User: The target is a nuclear transport factor 2 family protein from Rhodococcus, possibly just one domain of it.

Target sequence: MPETHAINAIQPVNIVQAFYEAINQRNVDALGALIDESFADYAAVEFPSSLPYGGRLEGAQTLRKVFTGMAAGKAAVGPRAVTVEDIVCNGGRAVALLRFDWYPPHSDQPVPSGACEIWRFEDMKVVEIRAYYWDTAALVAAMS

Starting nanobody: EVQLVESGGGLVQAGGSLRLSCVASGIDVGRYLFAWYRQPPGNERDWVATIFLDAKKYADSVKGRFTVSRDNAKNTLYLQMNSLEPEDTATYYCWDSKYDIWGQGTLVTVSS

A model of the two together, with the target as the first chain:
Amino acid sequence: MPETHAINAIQPVNIVQAFYEAINQRNVDALGALIDESFADYAAVEFPSSLPYGGRLEGAQTLRKVFTGMAAGKAAVGPRAVTVEDIVCNGGRAVALLRFDWYPPHSDQPVPSGACEIWRFEDMKVVEIRAYYWDTAALVAAMS
Amino acid sequence: EVQLVESGGGLVQAGGSLRLSCVASGIDVGRYLFAWYRQPPGNERDWVATIFLDAKKYADSVKGRFTVSRDNAKNTLYLQMNSLEPEDTATYYCWDSKYDIWGQGTLVTVSS
Repeated sequence: MPETHAINAIQPVNIVQAFYEAINQRNVDALGALIDESFADYAAVEFPSSLPYGGRLEGAQTLRKVFTGMAAGKAAVGPRAVTVEDIVCNGGRAVALLRFDWYPPHSDQPVPSGACEIWRFEDMKVVEIRAYYWDTAALVAAMS
Repeated sequence: EVQLVESGGGLVQAGGSLRLSCVASGIDVGRYLFAWYRQPPGNERDWVATIFLDAKKYADSVKGRFTVSRDNAKNTLYLQMNSLEPEDTATYYCWDSKYDIWGQGTLVTVSS
């Protein structure tokens, strides 16, 4: 049983790291493959509701389209240059501590920001990512 | 299924006006950021205008001539284009930030 717990903890961290690495390296194929292999069909992501892409997105195919578009550099708004400062994992959850440059639409003036993103796993598959951004009021103000 | 359908394009003389529409299905035009883009013949797609809540932004080339708006009851975005110039000739697209969906576009041709 100890080996199973250690393997379970290692695999969630690896999935989370691979996700952000693929986005940063603009590796559309690797990100698509990761989602195909490691996300539950019903997986969801939730962003702060005040943001232009806020609220909940459900379904692995929807997430695949949105995140691979982000990795391809097609996102008109949102985080770029994501740095993973730490990943803390316990049980079926991993928390990624992030810094990034947040770009308002059609602007080359980013807002330095960050997030805690909580990844939830069931049966070694991602079922939810919930994003808690640093100072969403500043991000919304930058879009005025 | 999220869909965006543009309409209202056509042939217009320089100095004229057109109003484009983008009817949205499966997404609420009042809640998310939407934008208008245009693609001139043989060129890349250029940003035109953005609307999010009460905020509206415009590319420098269209400021004072174009106005973006929405009608939440009809779930429709509009682009009012006044004082049209031949360089405004393009296919116009609407786009949403939540699902990253594009419409099929509507062609505007401005004759001199």

Where is the site?

Reply: It spans the target's loops at S49–G55, K74–V77 and P105–S107, strand residues R56 and L57, and helical patches at T62–M70 and V140–M143. Numbering is sequential along each chain, not an antibody scheme. All structures and binding effects here are computed estimates, not measurements.

User: Does the binder change K57M strengthen or weaken the complex?

Reply: It is predicted to weaken it greatly. K57, in CDR2, only grazes target P105 and A142–S144, yet the methionine mutant has no reliable pose. Such light contacts don't explain the loss.

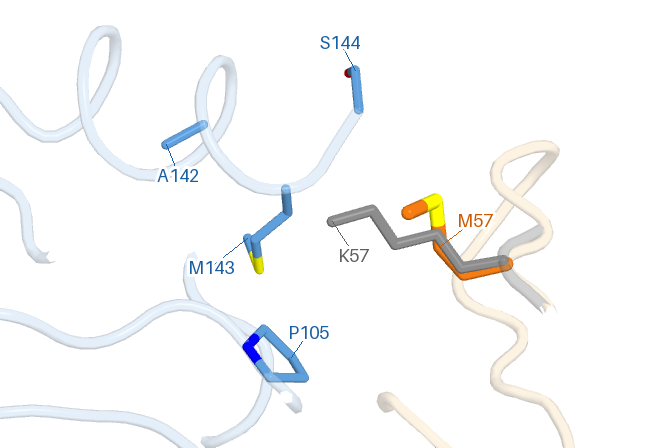
K57M laid onto the earlier pose near target P105 and M143, with the old side chain gray, the new one orange and target residues blue. Throughout, dashed lines are the polar contacts of just the one model drawn; the description keeps to bonds found in a majority of the models.

User: Weaker or stronger: the binder with K57I?

Reply: Much weaker, by prediction, and again without a dependable placement. Both hydrophobic replacements fare badly, suggesting that lysine's charged, hydrogen-bonding tip matters.

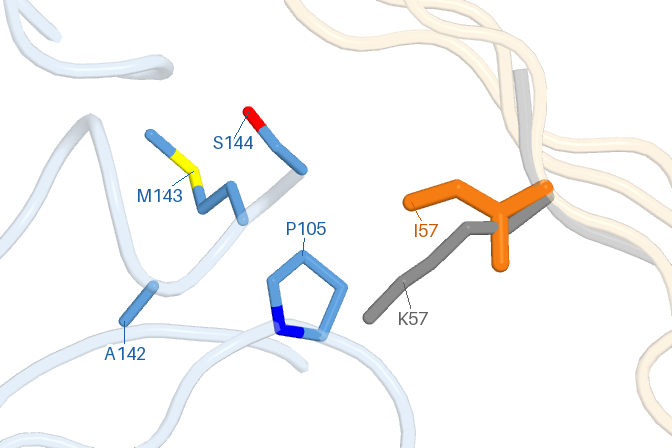
K57I laid onto the earlier pose beside target P105 and A142–S144.

User: How does predicted affinity respond to F52Y/Y99D?

Reply: It falls sharply. Binder F52 in CDR2 rests on target P52 and M143, and Y99 in CDR3 on target L57 and T62. The mutant's pose is uncertain. Both changes add polarity at largely nonpolar contacts, so either could be responsible.

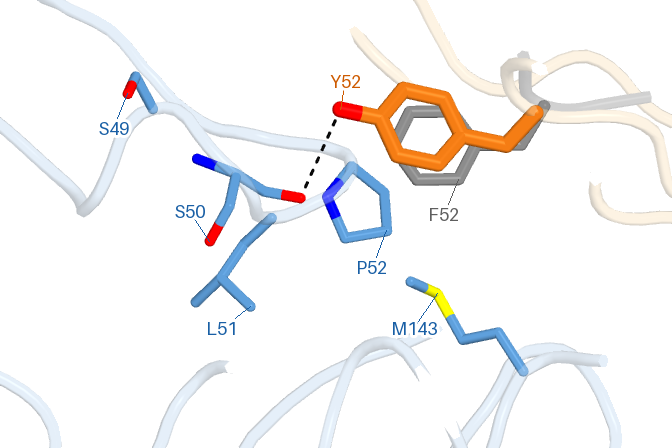
F52Y with target L51, P52 and M143.

User: What's the likely effect of A55E/Y99L?

Reply: Likely a large loss in binding, with no convincing pose. Binder A55, in CDR2, just brushes target M143. Glutamate brings charge there, while leucine removes the ring lying against target L57 and T62. Their effects can't be separated.

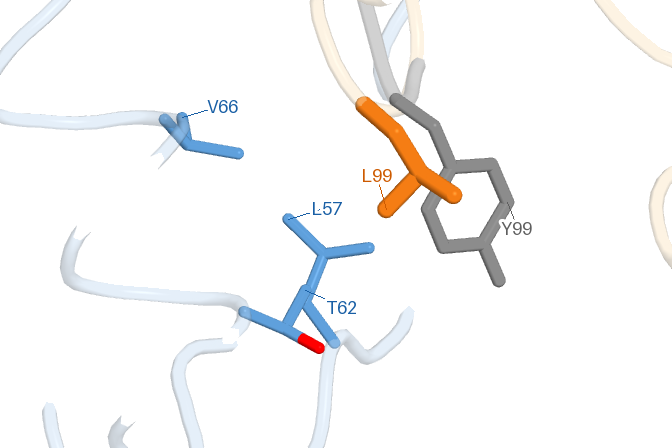
Y99L with target L57, T62 and V66.

User: Good or bad for binding: F52M?

Reply: Very bad, according to the prediction, which finds no settled arrangement. Methionine is still hydrophobic, so target P52 and M143 may need a flat, rigid ring against them.

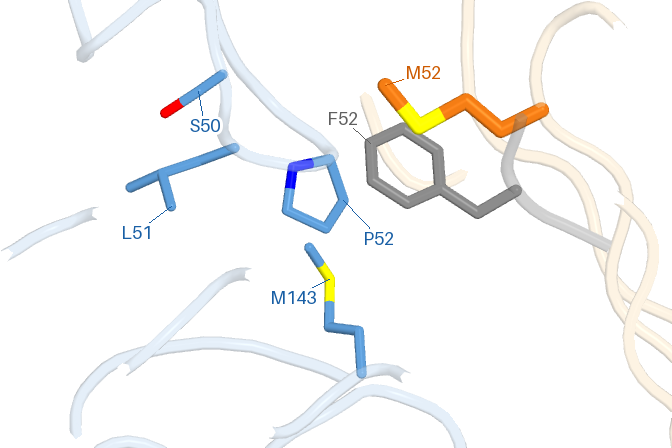
F52M with target L51, P52 and M143.

User: Does Y32W/S97Q strengthen or weaken the complex?

Reply: The modelled complex weakens. In CDR1, W32 packs on target G54, which Y32 only skimmed. In CDR3, Q97 trades serine's hydrogen bond to the target's P52 backbone for bonds to the A76 and V77 backbone. Elsewhere, binder Y37 loses target H106 and binder K98 loses its bond to target R56, perhaps outweighing the gains.

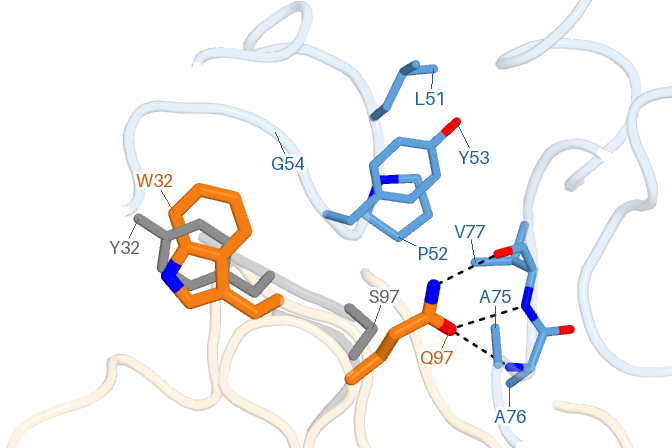
Y32W/S97Q with target P52, G54, A76 and V77.

User: Is the binder weaker or stronger with Y32D/D100E?

Reply: Weaker in the prediction. Binder D100, in CDR3, hydrogen-bonds to target K65 through its own backbone, and Y32 lies lightly against target P52 and G54. The mutant can't be placed with confidence, leaving the cause unclear.

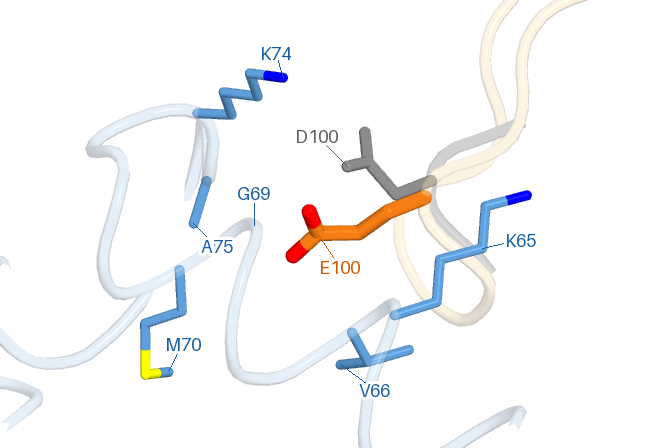
D100E with target K65, V66, G69 and M70.

User: Describe the shift in predicted affinity from D100Y.

Reply: It rises greatly, making this the running best. The backbone bond to target K65 gives way to tyrosine packing on target V66, G69 and M70. That nonpolar helix face plausibly suits a ring better than a carboxylate, with glycine leaving room for it.

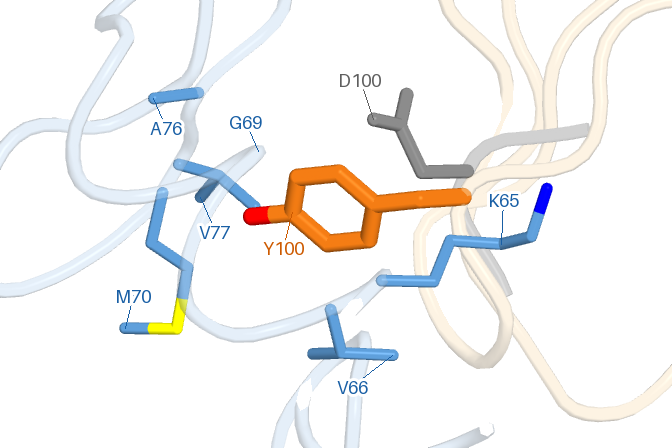
D100Y with target K65, V66, G69 and M70.

User: On that background, what is L33I/K98R likely to do?

Reply: A large loss in binding is expected. In CDR1, I33 still touches target P52 and reaches V77, but lacks leucine's P105 contact and the backbone hydrogen bond with P52. In CDR3, R98 keeps lysine's contacts with target R56 and L57 but drops its bond to the G54 backbone. Binder Y100 also leaves target M70. Either change could be disturbing the fit.

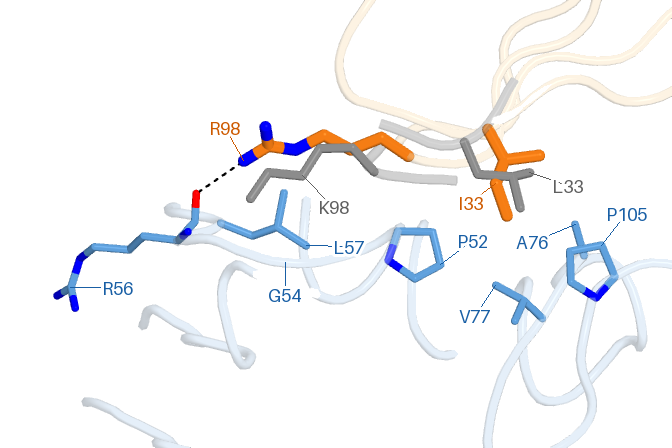
L33I/K98R with target P52, G54, R56 and V77.

User: Is K98Y good or bad for binding?

Reply: Bad, as modelled. Tyrosine keeps target R56 and L57 and adds packing on Y53 and G55, but loses the G54 backbone bond. Lysine's amine seems better suited to this stretch of backbone, as arginine also misses G54.

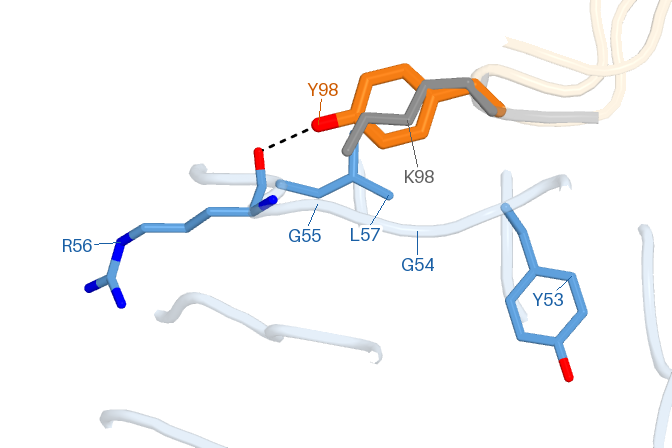
K98Y with target Y53–L57.

User: Does Y32W alone strengthen or weaken the complex?

Reply: It weakens the predicted complex. Tryptophan again settles on target G54, but binder Y99 loses target T62 and binder I101 loses target K65. The bulkier ring may be nudging CDR3 off the helix.

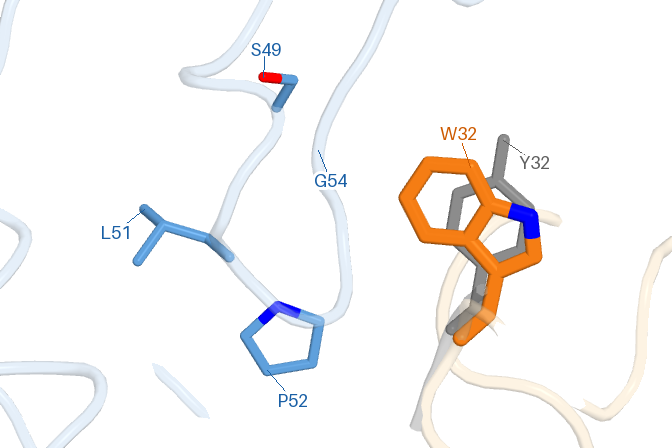
Y32W with target L51, P52 and G54.

User: Weaker or stronger with L33Y/K98R?

Reply: Predicted to be far weaker. Binder Y33 packs on target A76, P105 and M143 but gives up P52, backbone bond included. Binder R98 again misses target G54, and Y100 slips off target M70. Both mutants changing L33 carry K98R, so neither change is isolated.

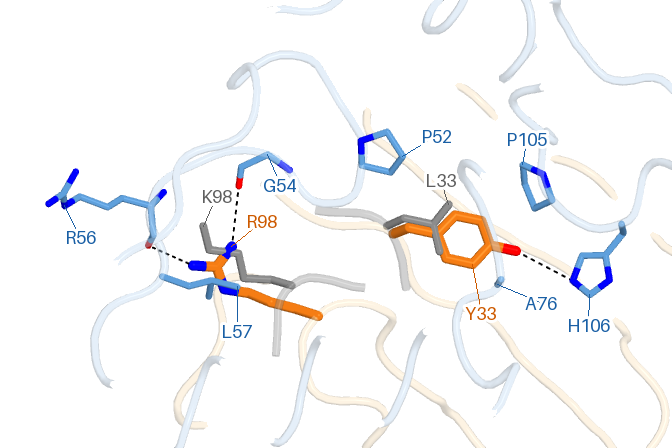
L33Y/K98R with target P52, G54, R56 and P105.

User: What happens to predicted affinity with S97A?

Reply: It rises, and this becomes the running best, keeping D100Y. Serine's hydrogen bond to the target's P52 backbone disappears, and alanine only lightly touches target P52, Y53 and V77. The contacts don't explain the gain, though a methyl may be easier to bury here than a hydroxyl.

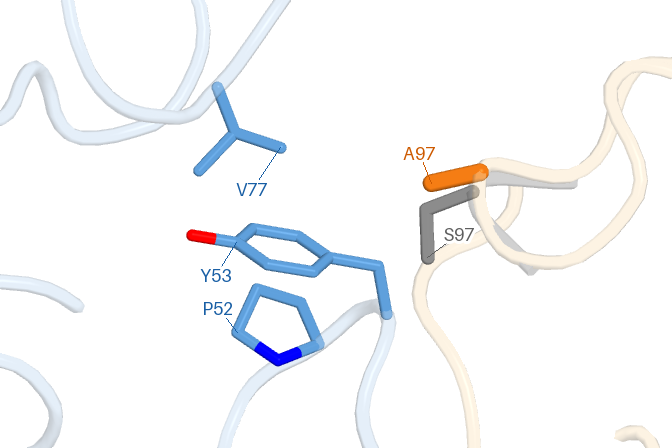
S97A with target P52, Y53 and V77.

User: What's the likely effect of adding T50I/F52W?

Reply: Likely a gain in binding, and both changes join the running best. In CDR2, I50 packs on target H106 as well as threonine's partner P105. W52 keeps phenylalanine's contacts with target L51, P52 and M143 and extends to V140. Binder Y37 and W47 lose hydrogen bonds to target H106, so broader nonpolar packing apparently compensates. Neither change can take sole credit.

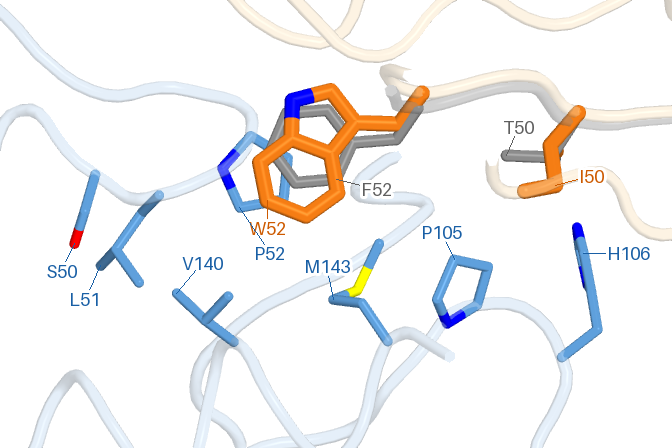
T50I/F52W with target P52, P105, H106, V140 and M143.

User: Good or bad for binding: A97K?

Reply: The prediction says bad. Lysine packs on target Y53 and V77, which alanine merely grazed, and hydrogen-bonds to the V77 backbone. Fitting a long, charged side chain here may cost more than those contacts return.

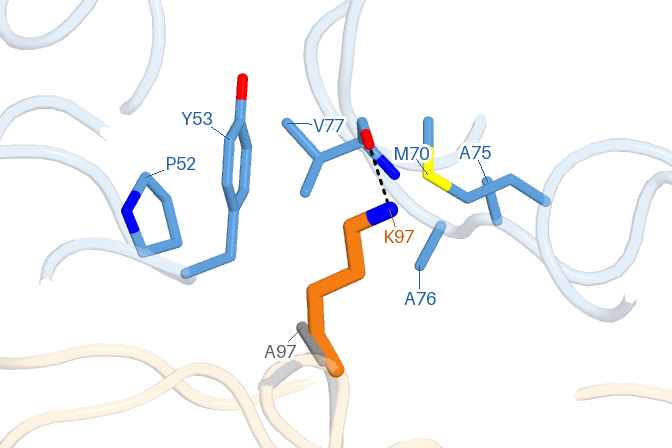
A97K with target Y53, A76 and V77.

User: Does Y32N/A97S strengthen or weaken the complex?

Reply: It is expected to weaken it. Binder Y32 packs on target Y53 in the running best, whereas asparagine only brushes target P52. Serine restores the bond to the target's P52 backbone, but it already trailed alanine on its own. Both changes may contribute.

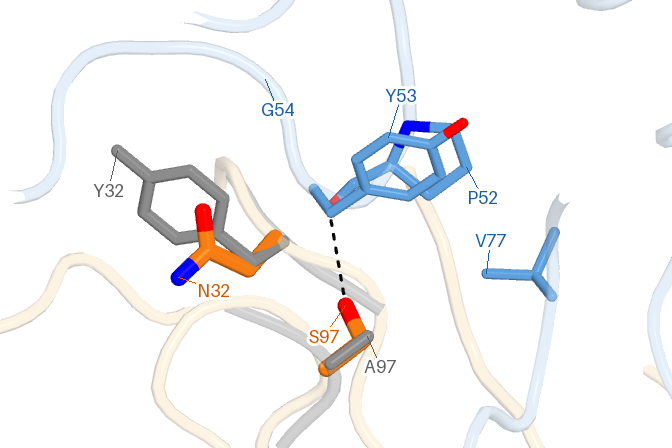
Y32N/A97S with target P52, Y53 and V77.

User: Which design is best overall?

Reply: The one carrying T50I/F52W/S97A/D100Y. It is predicted to bind far better than the start, with a confidently modelled interface.

Final sequence: EVQLVESGGGLVQAGGSLRLSCVASGIDVGRYLFAWYRQPPGNERDWVAIIWLDAKKYADSVKGRFTVSRDNAKNTLYLQMNSLEPEDTATYYCWDAKYYIWGQGTLVTVSS

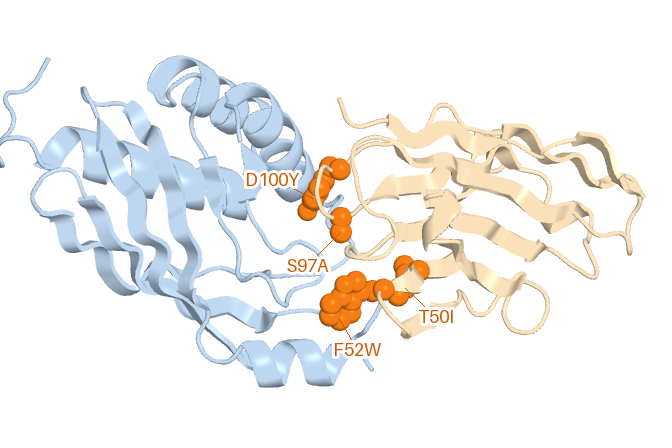
The final complex, with the target pale blue, the binder pale orange and side chains differing from the start as orange spheres.

User: What does this target want from a binder?

Reply: The predictions favor aromatic rings on its nonpolar patches: binder Y100 on target V66, G69 and M70, and binder W52 on target L51, P52, V140 and M143, paired with binder I50 against target P105 and H106. They favor a small, nonpolar alanine at binder 97.

They also favor two lysines that reach the target's backbone in the final model: binder K57 at target P105 and H106, and binder K98 at target G54 and R56. Binder Y32 is best kept on target Y53. So are L33 on target P52 and Y99 on target L57 and T62, although those two are only changed in pairs.

On the binder, the predictions argue against hydrophobic replacements at 57, methionine at 52, tryptophan at 32, long polar side chains at 97, and tyrosine or possibly arginine at 98. Extra hydrogen bonds alone are a poor guide, since each improvement here gives some up.